The target is YhbF, a protein from the Bacillaceae, and the sequence used here may be just one domain of it. The site is a surface of strands and adjoining loops, where several glycines leave the backbone exposed among aromatic and aliphatic side chains. All structures and binding outcomes described here come from computation, and none has been measured.

Target sequence: MKEGKIWTVTRAKVKGIKADCETLHVLGAVTFKQDVQVQRVAVFGQASFHGIVIADQLDNKGVCFIKDTCEIQNVKNMGHLQLKAGRVINVESSGYLKVVQKLESECLTVNGALSGREIMAKEFHCCLSANSSIQKLIADKIIVERARGTFSLLKKKLKCERIVGKTLSLSYTEANEVEGDEVFIGPSCSIHTLRYTKNYTIDPVSTVQHIIKIGEDI

Starting binder, 67 residues: DEMTLEELVEKIKKLLKEGDPKNIKEIRKLLRKLAIQIGEESMDKNPDATKKFKKMYAKLRIELEKQ

The predicted pose of the binder on its target:
Amino acid sequence: MKEGKIWTVTRAKVKGIKADCETLHVLGAVTFKQDVQVQRVAVFGQASFHGIVIADQLDNKGVCFIKDTCEIQNVKNMGHLQLKAGRVINVESSGYLKVVQKLESECLTVNGALSGREIMAKEFHCCLSANSSIQKLIADKIIVERARGTFSLLKKKLKCERIVGKTLSLSYTEANEVEGDEVFIGPSCSIHTLRYTKNYTIDPVSTVQHIIKIGEDI
Amino acid sequence: DEMTLEELVEKIKKLLKEGDPKNIKEIRKLLRKLAIQIGEESMDKNPDATKKFKKMYAKLRIELEKQ
Repeated sequence: MKEGKIWTVTRAKVKGIKADCETLHVLGAVTFKQDVQVQRVAVFGQASFHGIVIADQLDNKGVCFIKDTCEIQNVKNMGHLQLKAGRVINVESSGYLKVVQKLESECLTVNGALSGREIMAKEFHCCLSANSSIQKLIADKIIVERARGTFSLLKKKLKCERIVGKTLSLSYTEANEVEGDEVFIGPSCSIHTLRYTKNYTIDPVSTVQHIIKIGEDI
Repeated sequence: DEMTLEELVEKIKKLLKEGDPKNIKEIRKLLRKLAIQIGEESMDKNPDATKKFKKMYAKLRIELEKQ
């Protein structure tokens, strides 16, 4: 893929982006004080974006803070990425992703650690290789499973206050409330209340304290 | 047998200092572990306790890209 005009930044503060910049490379510790709209952002050092970030692609291998909102087509995170709020169509994170307020996505795939207040997606897939914590997780399809090839016997888990969706396949998950149409509770889950509209299954080594069928007869 | 944050940093520094191209894959694996573990400990601890490790992680990542 040919990249357009590339701006490589190593300075501590940047007041604005050059008008014809298509690709922004951050190689040092850089703070962007104003809004950024580019096609591609690549972070290897530490970037702090204080304004709105609009991009087609954000690749983070370093440390990246987006302190205002963002609208990004694709995020690939292999480092430490902290978002305040925004919309990212596709997220692939194998590092640490933190969502301070709310992330709205279509497809979110996590093979690392995720900490978030509110995550909304169409599809959410977590391959647990580290502990993750989400207060509210809402998606049409939710899959939480154990990462392949983990040699450690350490039990990593997803902890949520509330999970809401349509088709849920949960393993190694602790949750206060789970609500869905079809809910498959796999191994090593601990759920206080399960609400379902169609059907559910529960692995023998998982615990669900309360099961309530909803939404059928109104 | 998980390494501490300090142990991860020191192992990465050692491999980077050696400068052997054969170590690049191992350094990337350790950097991923470091990024994840910093995140996990930030969930459990005061964010200030892990702040120095975030800065160190960024420095080590840049140093890898220079090789």

The minibinder meets the site with its second and third helices. On helix 2, R32 hydrogen bonds to the backbone of target S94 and N111, A35 rests on G79, I36 covers G95 and G112, E40 pairs with K156, and M43 lies against Y96 and S115. On helix 3, K54 meets target H80, Y57 lies over G62, V63 and G79, and A58, R61, I62 and E65 line the region around L27, F44 and G45. Each step mutates the parent sequence, meaning the best design so far.

The first step combines I36S and Y57F, and is predicted to be damaging. The binder adopts a different pose, with S36 making a backbone hydrogen bond to target R87 and F57 lying against Q37, I52 and I54. Serine gives up the nonpolar cover over the target's glycines, and phenylalanine lacks the hydroxyl that could bond to target K61's backbone. Either loss might loosen the original pose. The parent stays.

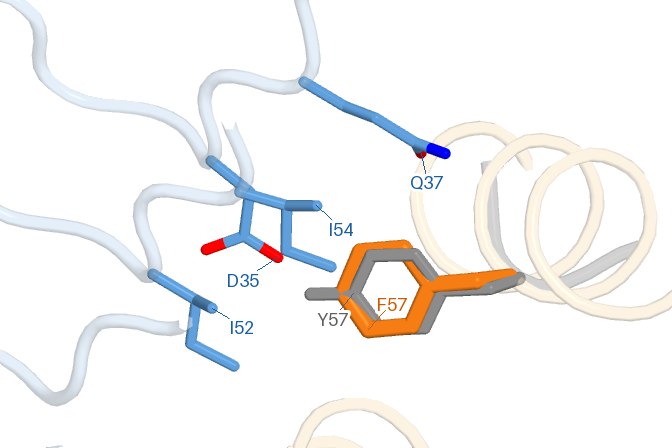
Y57F near target Q37, I52 and I54, with the old binder laid onto the new pose, the old side chain gray, the new one orange and target residues blue. Only one of the repeated predictions is pictured each time, with dashes for its possible hydrogen bonds; the text counts only contacts that most of the models share.

E40A with A58E is predicted to be strongly deleterious, and no reliable pose emerges. E40 had touched target A130, hydrogen bonded to the N131 backbone and formed a salt bridge with K156, and alanine can make neither polar interaction. A58E puts a long, charged side chain where a methyl group sat against target G45. Both are plausible causes, and neither is kept.

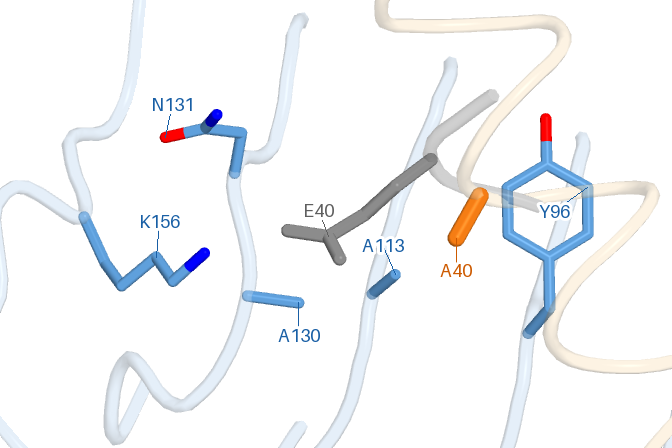
E40A with target Y96, A113, A130, N131 and K156.

Next come E2Q, K54S and E65Y, which together are predicted to be neutral. Binder residue 2 leaves target L154 and only grazes K156, S54 hydrogen bonds to H80 where lysine leaned on it, and Y65 spreads from F44 onto H25 and L27. Elsewhere, binder S42 gains a hydrogen bond to target Y96, while R61 loses F44. The new contacts bring no net gain, so the parent is unchanged.

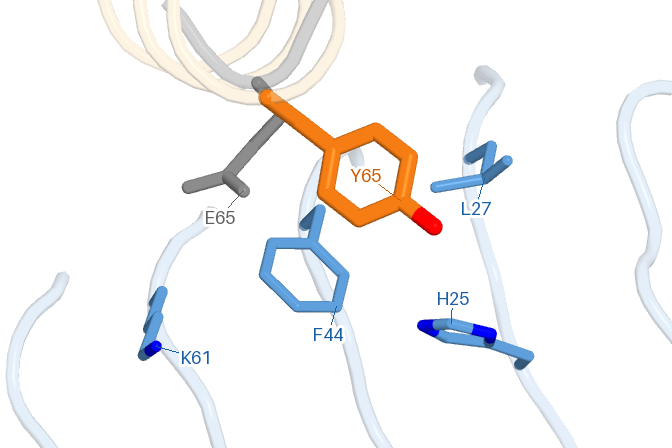
E65Y with target H25, L27, F44 and K61.

Combining I36S, G39V and E65Y is predicted to be severely damaging, leaving the binder without a credible placement. E65Y was part of a tolerated set, so suspicion falls on helix 2. Serine again removes the bulk over target G95 and G112, while valine adds a branched side chain where G39 just skimmed Y96, possibly holding the helix off the surface. The set is dropped.

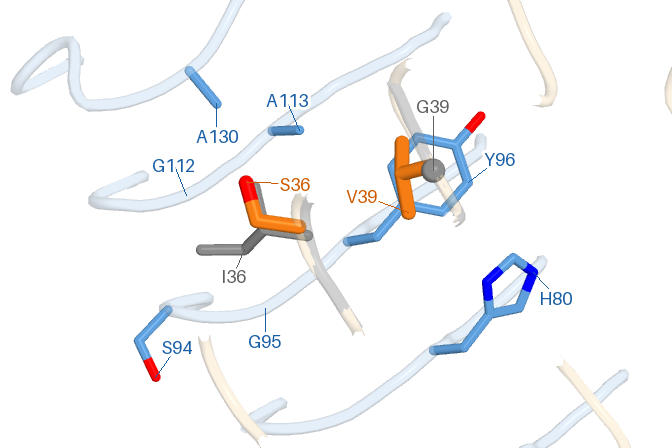
I36S and G39V near target G95, Y96 and G112, with the variant laid onto the earlier design's pose.

For E2D with K54Q, the predicted effect is strongly deleterious. D2 has no lasting contact in place of the one with target L154, and I36 slips off G112, although Q54 touches V63 and hydrogen bonds to H80. Both positions changed earlier without apparent cost, and these contacts do not explain so large a drop. The parent stands.

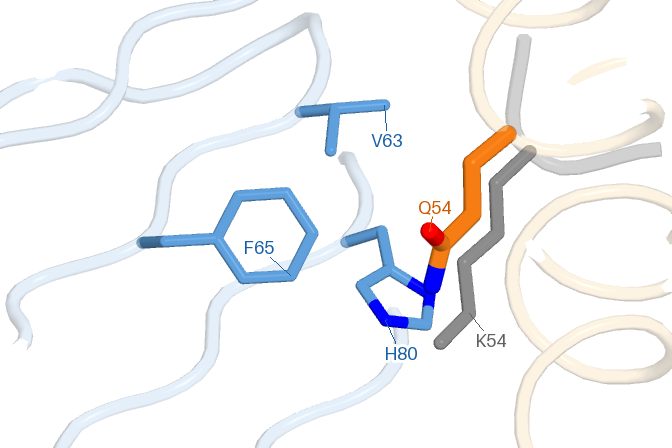
K54Q with target V63, F65 and H80.

A35T and I36Q are predicted to be highly damaging as a pair, with no dependable pose. The originals lay on target G79, G95 and G112. Because glycine has no side chain, its partner sits almost on the backbone, where a bulkier threonine or a polar glutamine probably fits poorly. Neither is retained.

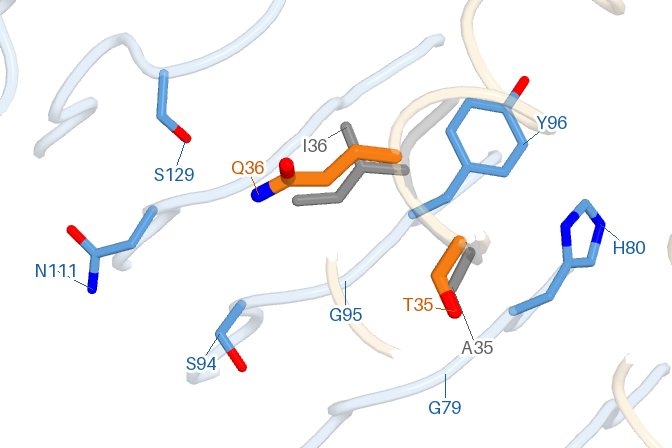
A35T and I36Q near target G79, S94 and G95, with the variant laid onto the earlier design's pose.

The step pairing I62V with E65A is predicted to be advantageous. V62 keeps target L27 and trades G45 for F44, and A65 still touches F44, though R61 no longer does. Smaller nonpolar residues may settle more easily on this hydrophobic patch, and alanine removes a charge beside the aromatic ring while favoring the helix. This variant becomes the parent sequence.

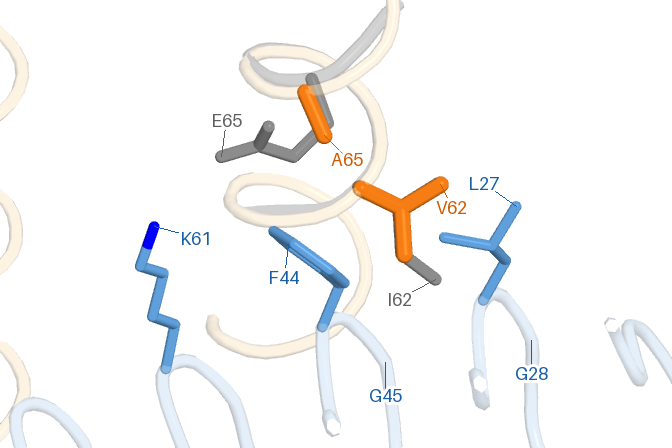
I62V and E65A with target L27, G28, F44 and G45.

With R32K, G39V and V62A, the prediction is strongly deleterious and the pose becomes indeterminate. R32 had hydrogen bonded to target S129 and the backbone of S94 and N111, a network that lysine could hardly span. Alanine at 62 offers less to target L27 and F44, and valine at 39 may again crowd Y96. The causes cannot be separated, and all are discarded.

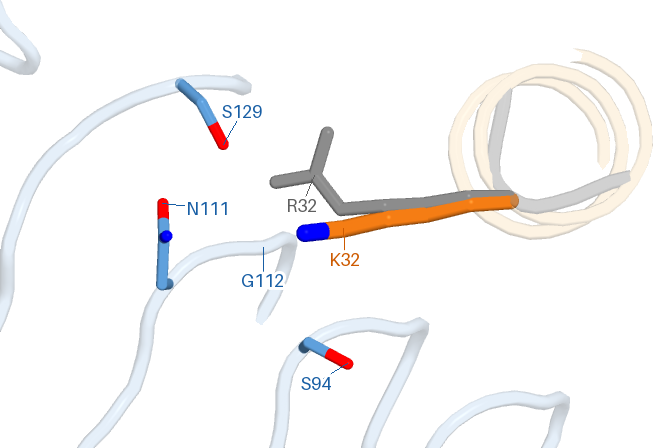
R32K near target S94, N111 and S129, with the variant laid onto the earlier design's pose.

K29R together with S42E is predicted to be beneficial. Binder position 29 makes no steady contact as either residue, whereas E42 reaches target K98 to form a salt bridge that serine could not. That charge pairing is the likelier explanation, although it is not tested alone. Both mutations join the parent.

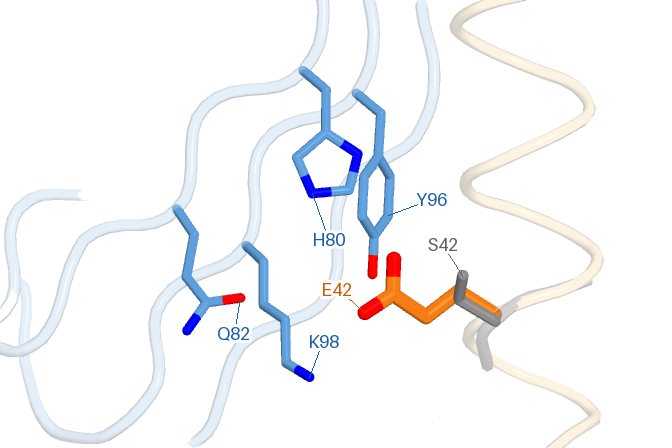
S42E with target H80, Q82, Y96 and K98.

The set R28E, N46G and Y57L is predicted to be advantageous. Y57 had hydrogen bonded to the backbone of target K61 and M78 and covered G62, V63 and G79, while L57 touches only V63. Binder R32 exchanges its bonds to target S94 and N111 for contact with M78, A58 reaches Q46, and V62 renews its contact with F44. Leucine may let the helices settle differently, but positions 28 and 46, though they have no steady target contact, could act through the binder's charge or loop shape. All three are carried forward.

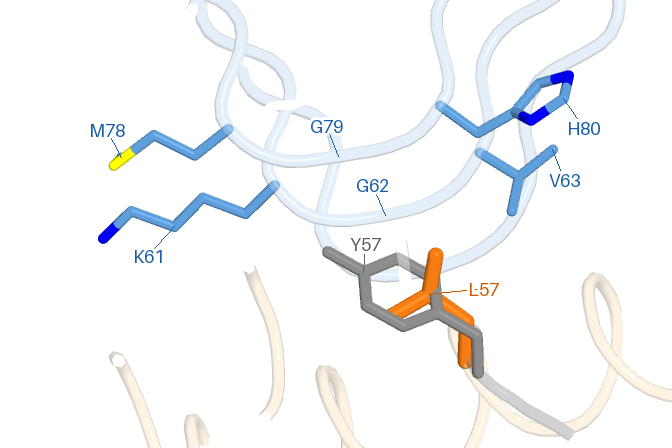
Y57L with target K61, G62, V63, M78 and G79.

Introducing E42A and A65F is predicted to be deleterious. In this parent E42 only brushes target H80, Q82 and K98, and alanine loses even that. F65 adds target L27 to its contact with F44, and R61 regains F44. The lost attraction to K98 may matter, or the ring may be too bulky, but the added contacts bring no net benefit. The parent is retained.

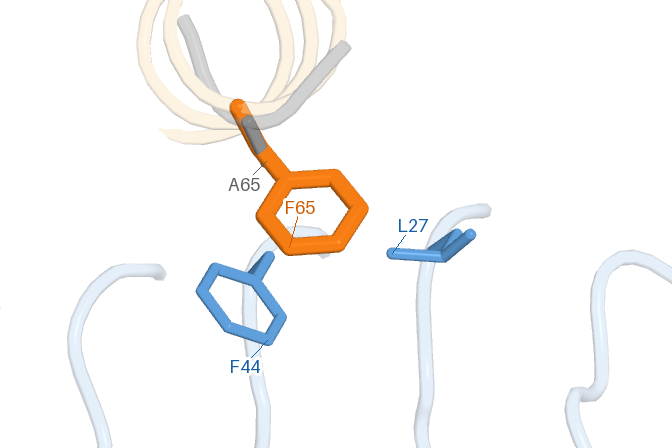
A65F with target L27 and F44.

A58T plus R61I is predicted to be very damaging. T58 hydrogen bonds to target Q46 but leaves G45, and I61 lies on G45 and G62 without arginine's bond to the backbone of target K61. Helix 2 gains contacts with target N131 and Y96, yet A35, I36 and M43 lose their respective holds on G79, G112 and Y96. Branched residues on helix 3 may therefore unseat the other helix too. The pair is set aside.

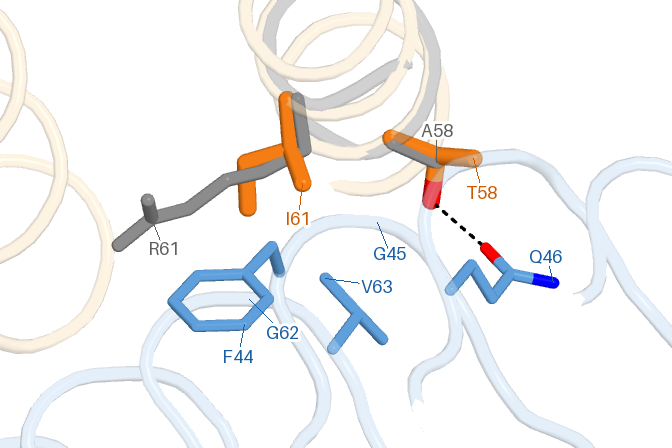
R61I and A58T near target F44, G45, Q46 and G62, with the old binder laid onto the new pose.

When L57F accompanies R61K, the result is predicted to be strongly deleterious. F57 covers target G62, V63 and G79, much as tyrosine did, and the new lysine keeps the backbone bond to target K61. R32 returns from target M78 to S94 and N111, M43 gains S132, and V62 loses F44. This partly reverses the rearrangement seen with Y57L, but the contacts hardly account for the size of the loss. The parent is kept.

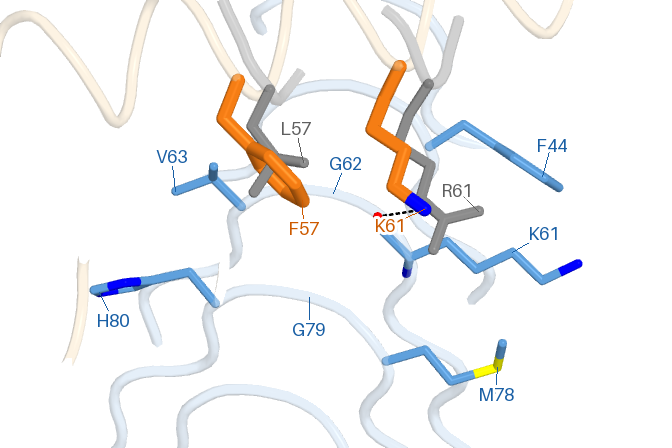
L57F and R61K with target K61, G62, V63 and G79.

G39V, K55N and A58V are together predicted to be severely damaging, and yield no trustworthy pose. K55 only grazed target Q46, so the valines are the more likely culprits. Each adds bulk at a close approach, position 39 beside target Y96 and position 58 against G45 and Q46. None is adopted.

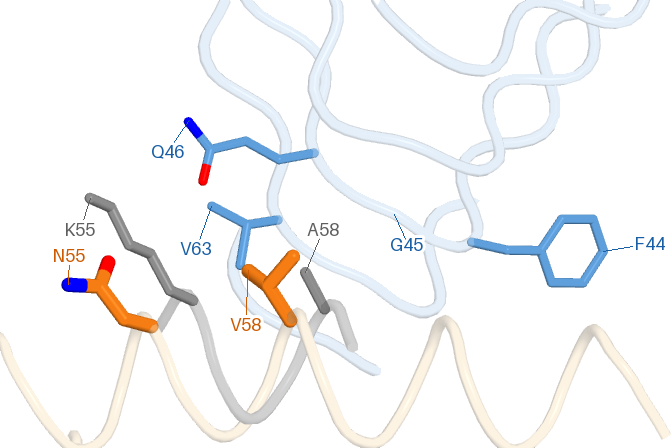
A58V and K55N with target F44, G45, Q46 and V63.

Exchanging basic residues through K54R and R61K is predicted to be strongly deleterious. R54 keeps target H80, but both it and L57 lose V63. Lysine at binder 61 retains the backbone bond and adds target G62, while R32 gains S94. Poorer cover of V63 may contribute. R61K also appears in another large loss, which suggests that charge alone cannot replace arginine there. The parent stays.

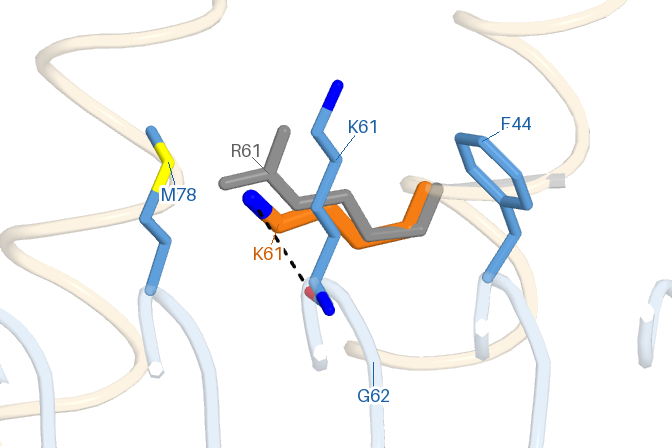
R61K with target F44, K61, G62 and M78.

The best design overall carries R28E, K29R, S42E, N46G, Y57L, I62V and E65A. It is predicted to be far better than the start, with a confidently modelled interface.

Final binder: DEMTLEELVEKIKKLLKEGDPKNIKEIERLLRKLAIQIGEEEMDKGPDATKKFKKMLAKLRVELAKQ

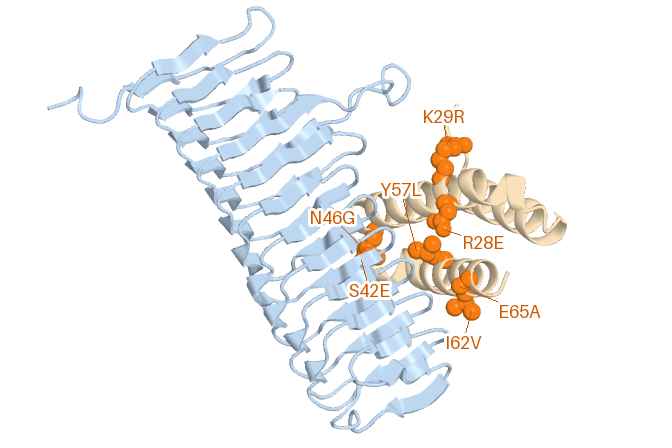
The whole final complex, with the target pale blue, the binder pale orange and side chains that differ from the start as orange spheres.

The predictions favor a close, mostly nonpolar fit over this target's glycines, though every mutation was tested in combination and single-position preferences remain inferences. On helix 2, they favor small A35 over target G79, hydrophobic I36 over G95 and G112, glycine at 39 and M43 against Y96 and S115. R32 lies along target M78, acidic E40 pairs with K156 and bonds to the N131 backbone, and a glutamate at 42 near K98 appears helpful.

On helix 3, they favor K54 against target V63 and H80, leucine at 57 on V63, alanine at 58 over G45, and arginine at 61 for the backbone of target K61. Compact V62 and A65 suit the target's L27 and F44 patch. The predictions argue against polar residues at 36, valine at 39, larger residues at 58, phenylalanine at 57 and replacing R61. Extra contacts alone are a poor guide, since aromatic residues at 65 touch more of the target without any predicted gain.